Q: The target is the acyl-coenzyme A thioesterase THEM4, with the sequence: MAGPEDVLNGGIIATIIDCHSICTAIADAYRRENREINTKPFIWYVTASLKIDYLRPTPIAELVTLRSRIKEVKGKKTIVLCSLYSGDEERVKAEVVAVRVPVDMWYKG

The starting minibinder is: MFFFPLKKNGKSLLIPEMEIEDEKIVMAGKIHENDDELHFTSIVGFNPDFDIDELIEIVLEEDDD

Backbone model:
Amino acid sequence: MAGPEDVLNGGIIATIIDCHSICTAIADAYRRENREINTKPFIWYVTASLKIDYLRPTPIAELVTLRSRIKEVKGKKTIVLCSLYSGDEERVKAEVVAVRVPVDMWYKG
Amino acid sequence: MFFFPLKKNGKSLLIPEMEIEDEKIVMAGKIHENDDELHFTSIVGFNPDFDIDELIEIVLEEDDD
Repeated sequence: MAGPEDVLNGGIIATIIDCHSICTAIADAYRRENREINTKPFIWYVTASLKIDYLRPTPIAELVTLRSRIKEVKGKKTIVLCSLYSGDEERVKAEVVAVRVPVDMWYKG
Repeated sequence: MFFFPLKKNGKSLLIPEMEIEDEKIVMAGKIHENDDELHFTSIVGFNPDFDIDELIEIVLEEDDD
């Protein structure tokens, strides 16, 4: 087993940030429509851009958390600010552009 | 990717289901509002033995201030 210096791969970091940030945009849209999450008609977003600043390595020996907030909503476009932490130190920051899409094309389950 | 909404202690949780190849990544997130802004906080677990219930408990404690 690797010691306390096992760090997250940058591609995994991007995946986690993408997932977290899209969840944020979806939750915000349900809130703005005063609807409970995952009620029909479903709301879905896709990632249009992902700008990531890798500030420091991200060790996994300490708890990894993400915190995000909505920066801007304009039409179908939502900008999400996301920070990723290991312990209490910000390791990565991101700006994610999410675009709302018709759910019938993406969600068939 | 599916989101499993859950209410616990009056708070809304989102639990994304995600697998990346042979590595299990488990996440649990909580939605909260501060000053009419929506905030989302997630905690991430790595390895096959990680307990999702522990992640949920940790993320819920963050709002006890």

A: All structures and rankings here are computer predictions, with nothing measured.

Q: What does L14H do on the binder's second strand?

A: It ranks lower than the starting design. Leu14 packs against the target's Ile37, whereas histidine finds no steady partner. A polar ring probably suits this hydrophobic spot poorly.

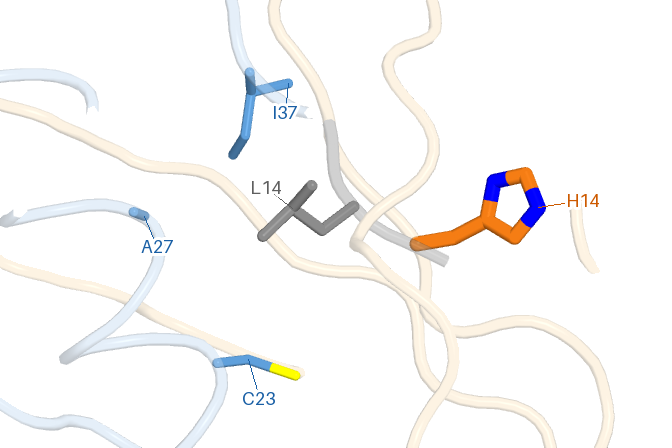
L14H beside the target's Cys23, Ala27 and Ile37, with the old side chain gray, the new one orange and target residues blue. Each close-up shows one of several predicted models, with close polar atoms joined by dashes; a bond that most other predictions lack is treated as absent in the text.

Q: How about L55V, in the binder's helix?

A: The ranking is about the same, so the starting design remains the current lead. Neither leucine nor valine makes steady contact with the target here.

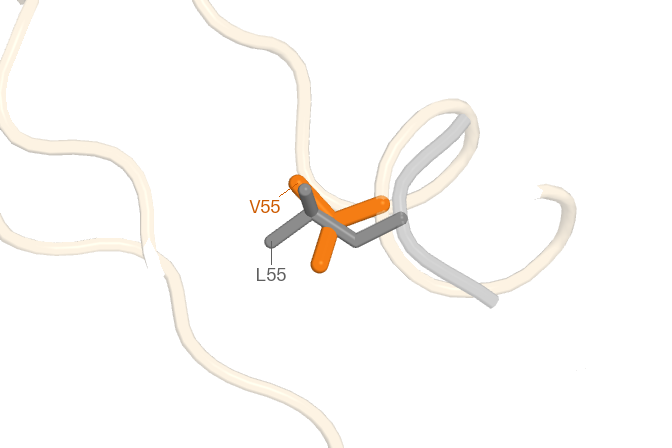
L55V, with no target residue near enough to draw.

Q: And S42K, on the fourth strand?

A: That variant ranks far lower. The binder's Ser42 hydrogen-bonds to the target's His20, rests against His20 and Leu66, and pairs backbones with Leu66. With lysine, no reliable bound structure emerges, perhaps because a long, charged side chain cannot fit.

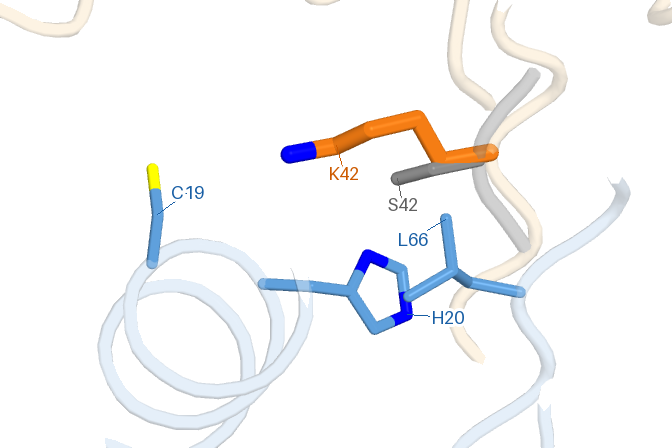
S42K with the target's Cys19, His20 and Leu66.

Q: What happens with S42R?

A: It also ranks far lower, again without a dependable placement on the target. Both results suggest that the space beside the target's His20 suits a small hydrogen-bonding group better than a bulky positive one.

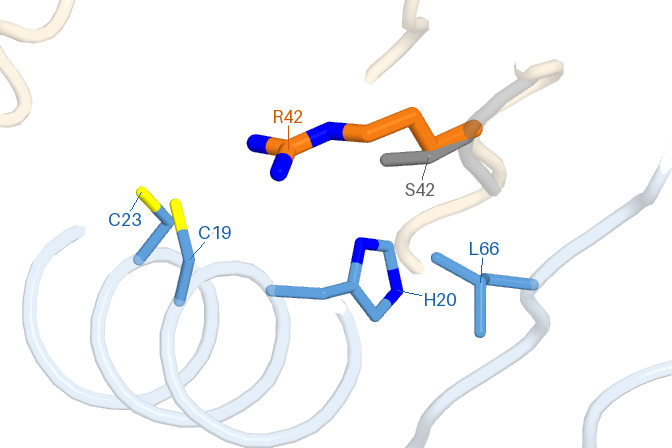
S42R with the target's Cys19, His20, Cys23 and Leu66.

Q: Where does E37I land, on that same strand?

A: It ranks higher and becomes the current lead. The binder's Glu37 only grazes the target's Arg69, while isoleucine packs against the target's Ile70. Next door, the binder's Leu38 gains a backbone hydrogen bond with Ile70. Isoleucine favors strands, so it may help extend the pairing between the proteins.

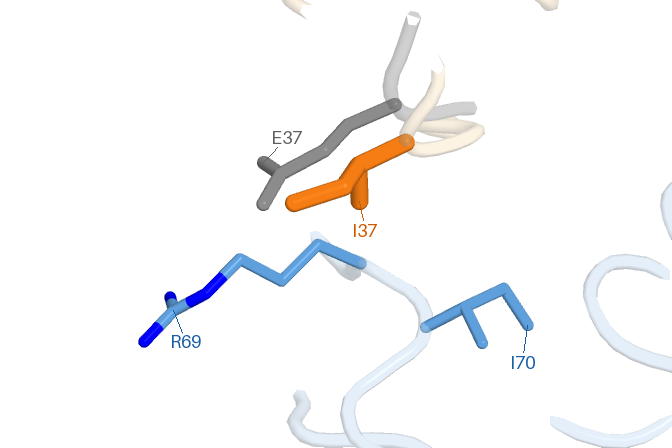
E37I with the target's Arg69 and Ile70.

Q: What about V44Y, farther along the strand?

A: This ranks far lower than the current lead. The binder's Val44 nestles against the target's Val64 and Leu66. Tyrosine keeps the backbone bond to Val64 but packs on the target's Ile16 and Leu66, while the binder's Pro5 and Pro16 lose contacts. The large ring may shift how the binder sits.

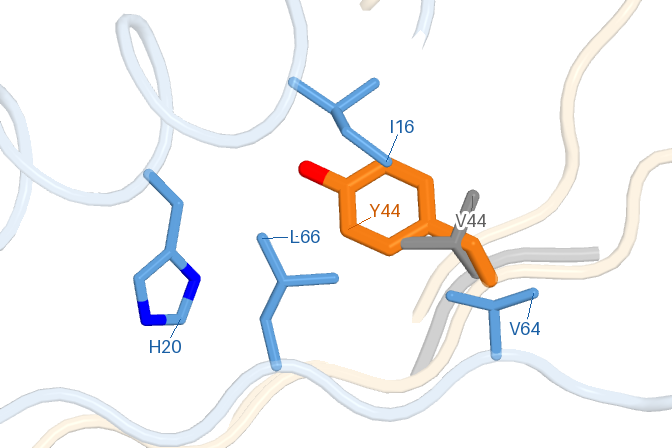
V44Y with the target's Ile16, His20, Val64 and Leu66.

Q: How does L14F compare?

A: It ranks lower. Phenylalanine keeps leucine's contact with the target's Ile37 and adds Cys23, but the binder loses its Ile70 packing and the salt bridge from its Asp36 to the target's Arg31. Since histidine also falls short, leucine's shape may matter as well as its hydrophobicity.

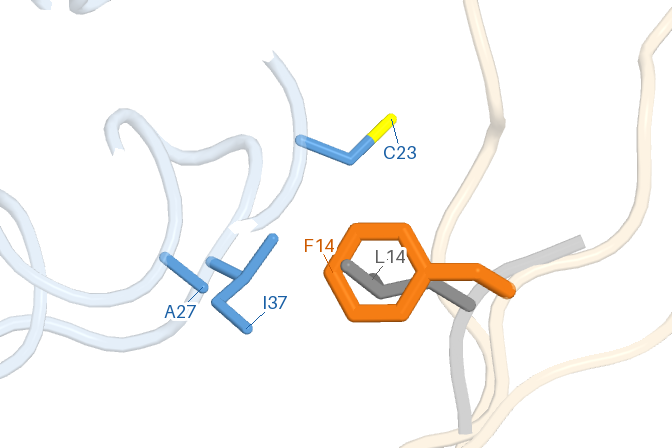
L14F with the target's Cys23, Ala27 and Ile37.

Q: What comes of I43K, on the fourth strand?

A: The variant ranks higher and takes over as the current lead. Like isoleucine, lysine lies against the target's Leu63 and Thr65, and it adds a hydrogen bond to Thr65. A long carbon chain with a polar tip seems to suit this mixed surface, despite the like charge of the target's nearby Arg67.

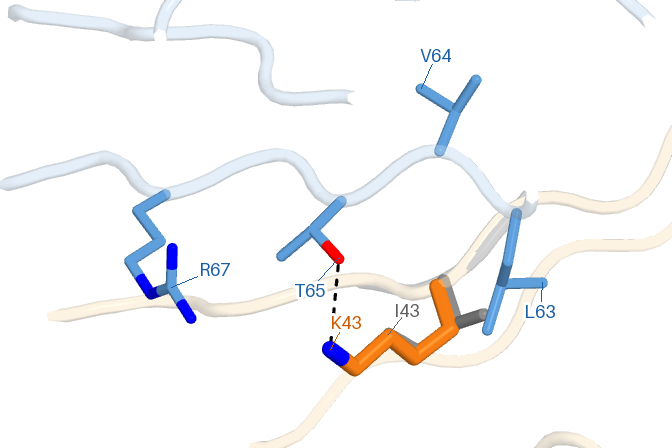
I43K with the target's Leu63, Val64, Thr65 and Arg67.

Q: And T41I, two residues back?

A: It ranks lower. The binder's Thr41 only brushes the target, whereas isoleucine packs against the target's Arg67. Meanwhile, the binder's Met1 loses the target's Ile22 and Cys23, though the contacts give no clear cause for the drop.

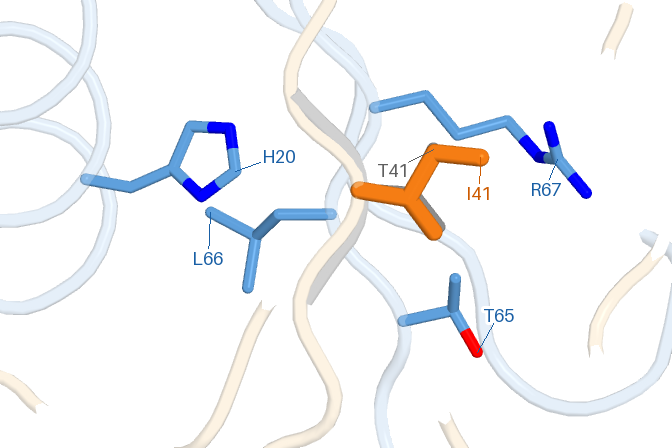
T41I with the target's His20, Thr65, Leu66 and Arg67.

Q: How does F40L fare, mid-strand?

A: It ranks far lower. Leucine retains phenylalanine's packing on the target's His20, Cys23 and Thr24, along with the backbone's hydrogen bonds to His20 and Ser68. The binder's Met1 loses Cys23, but that hardly explains so large a fall.

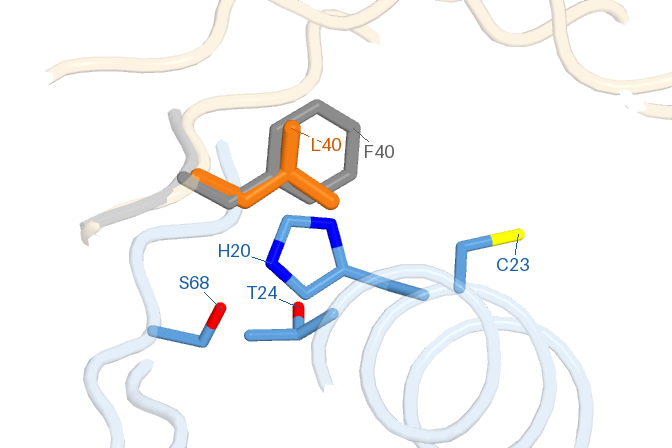
F40L with the target's His20, Cys23, Thr24 and Ser68.

Q: What does D65N do at the binder's tail?

A: The ranking hardly moves, and the mutation is not kept. Neither residue touches the target steadily, so this charge seems dispensable.

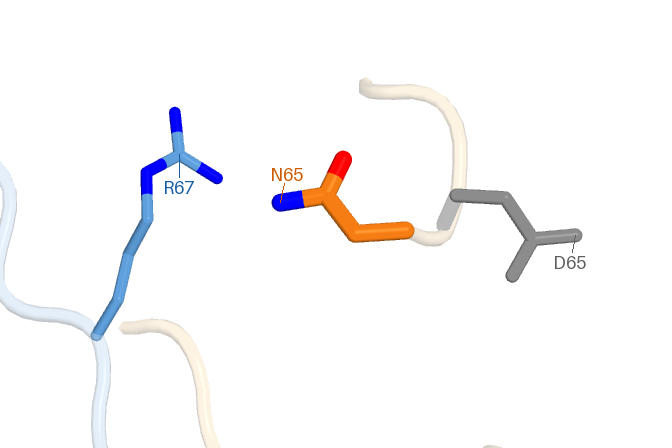
D65N with the target's Arg67.

Q: What about E33P, on the third strand?

A: That one ranks lower. The binder's Glu33 packs against the target's Arg31 and forms a salt bridge with it. Proline does neither, which probably accounts for the loss.

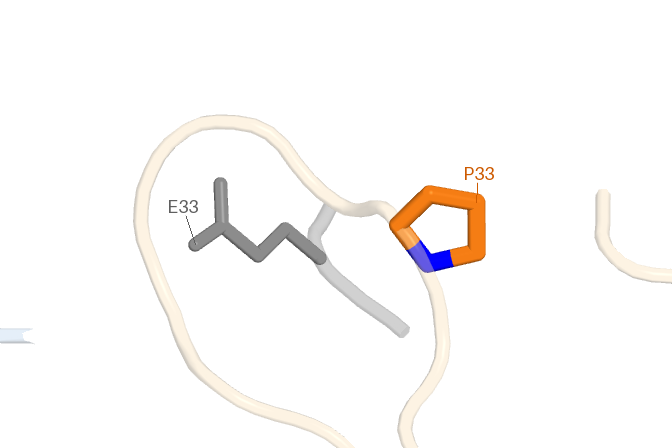
E33P, with the old binder overlaid on the new pose and no target residue near enough to draw.

Q: And L55I, back in the helix?

A: It ranks about level with the current lead, which stays. Isoleucine packs on the target's Leu63, which leucine only skims, while the binder's contact with Ile70 disappears. This position appears tolerant of similar hydrophobic residues.

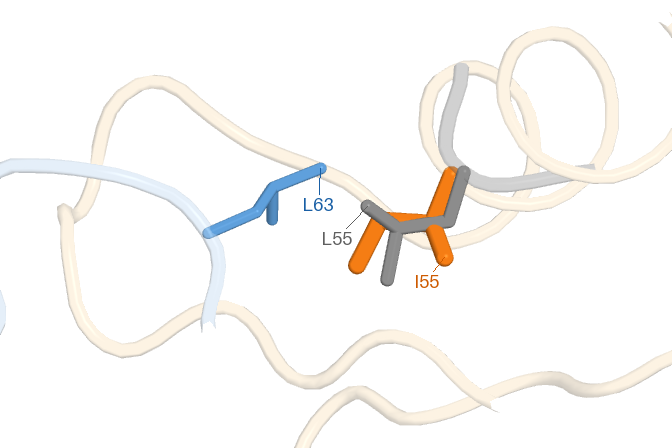
L55I with the target's Leu63.

Q: What is the effect of E33N?

A: The design ranks far lower. Asparagine hydrogen-bonds to the target's Arg31 but lacks glutamate's salt bridge and packing, and the Ile70 packing goes too. Together with proline, this points to a preference for negative charge, although the contacts don't explain why asparagine costs more.

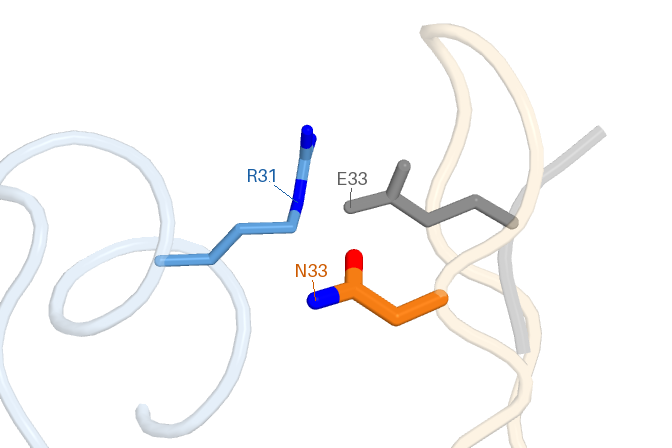
E33N with the target's Arg31.

Q: How about L38A, on the fourth strand?

A: It ranks far lower. The binder's Leu38 spans Ala27, Asp28 and Arg31 on a target helix and pairs backbones with Ile70. Alanine keeps only the Asp28 contact, suggesting that leucine's bulk anchors this end of the strand.

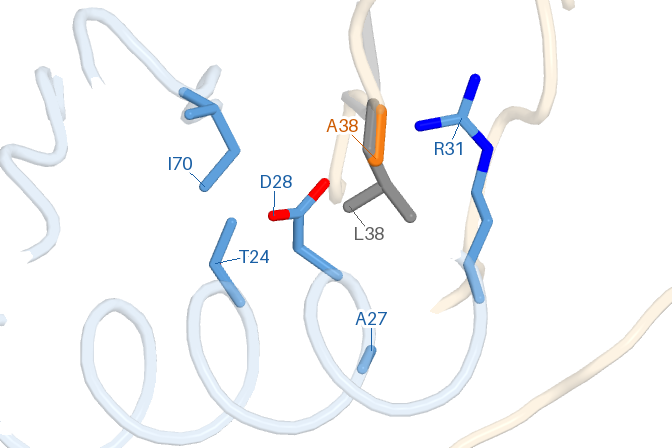
L38A with the target's Thr24, Ala27, Asp28, Arg31 and Ile70.

Q: Where does V44A come out?

A: It ranks lower. The backbone bond to the target's Val64 survives, but the binder's neighboring Lys43 loses its packing on the target's Leu63. Alanine favors strands less than valine does and fills less space. Given the tyrosine result, an intermediate size seems preferred.

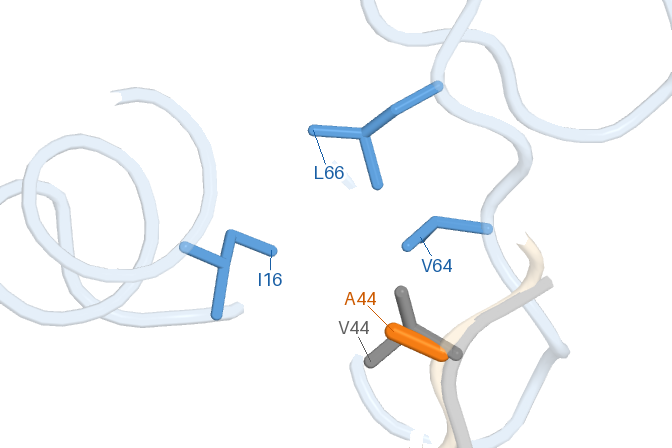
V44A with the target's Ile16, Val64 and Leu66.

Q: What happens with P16I, on the second strand?

A: This ranks higher, making it the current lead. The binder's Pro16 touches the target's Cys19, whereas isoleucine packs on Cys23, which the binder's Phe40 no longer contacts. The binder's Phe3 also picks up the target's Trp44. Isoleucine plausibly fits both the strand and this hydrophobic patch better.

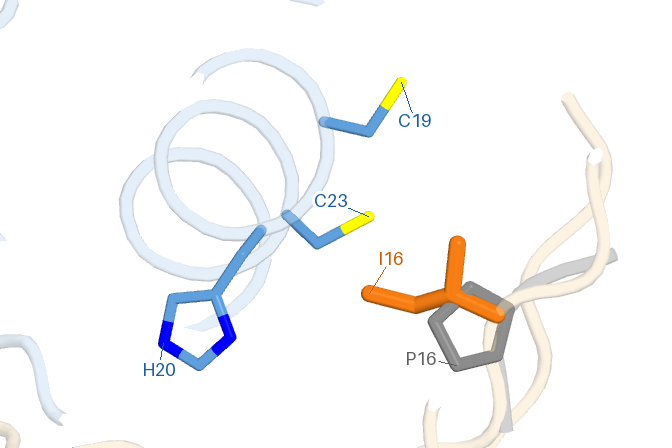
P16I with the target's Cys19, His20 and Cys23.

Q: And I16S, at the same binder position?

A: It ranks far lower. Serine gives up isoleucine's contact with the target's Cys23, and the binder's Met1 and Phe3 both lose the target's Trp44. A small polar residue probably leaves this hydrophobic cluster underfilled.

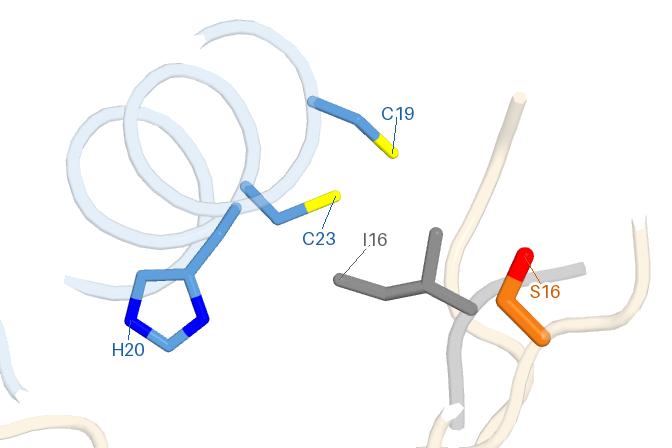
I16S with the target's Cys19, His20 and Cys23.

Q: What does F40L do in the current lead?

A: Here it ranks higher and is kept. Leucine preserves the packing on the target's His20 and Thr24 and the pairing with Ser68, though the hydrogen bond to His20 goes. Elsewhere, the binder's Leu14 regains the target's Ile37, and its Glu62 forms a salt bridge with the target's Arg67. Only P16I distinguishes this background from the one where F40L ranks far lower. Perhaps, with isoleucine covering Cys23, the smaller leucine fits better.

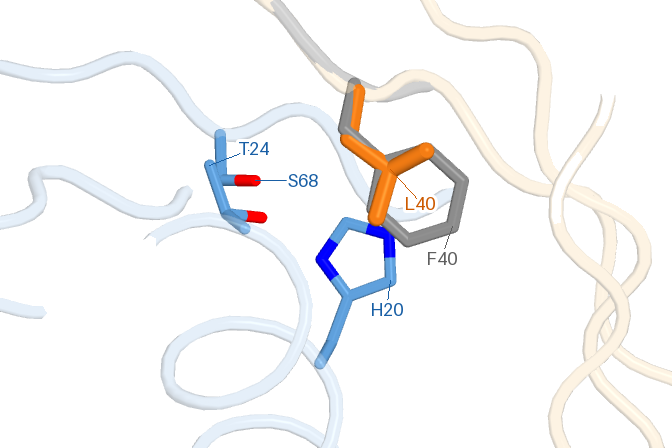
F40L with the target's His20, Thr24 and Ser68.

Q: Which design is best overall?

A: The one carrying E37I, I43K, P16I and F40L ranks far higher than the start and has a confidently predicted interface. Its sequence is: MFFFPLKKNGKSLLIIEMEIEDEKIVMAGKIHENDDILHLTSKVGFNPDFDIDELIEIVLEEDDD

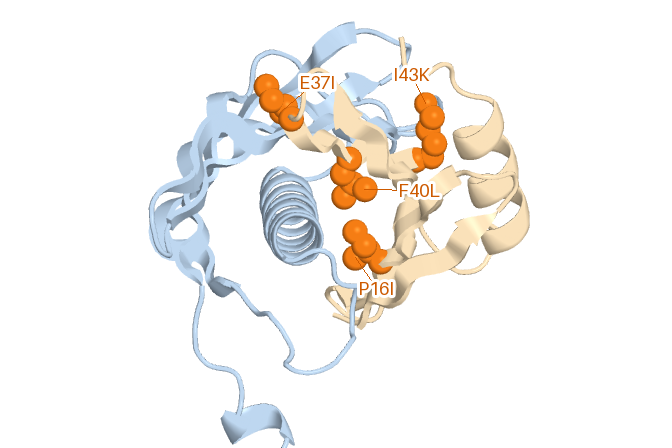
The final complex, with the target pale blue, the binder pale orange and side chains changed from the start as orange spheres.

Q: What does this target want from a binder?

A: The predictions favor a strand that pairs with the target's backbone at Val64, Leu66, Ser68 and Ile70. Along it, the binder does best with isoleucine at 37, a substantial hydrophobic residue at 38, a small hydrogen-bonding serine at 42, lysine at 43 and a compact valine at 44. Beyond that strand, they favor leucine at binder position 14, isoleucine at 16 against the target's Cys23, and glutamate at 33 facing the target's Arg31. Leucine beats phenylalanine at 40 only with that isoleucine at 16 in place.

They disfavor long positive side chains at binder position 42, the rings tested at 14 and 44, isoleucine at 41, small residues at 16, 38 and 44, and removing the charge at 33. Conservative changes at 55 and 65 make little predicted difference.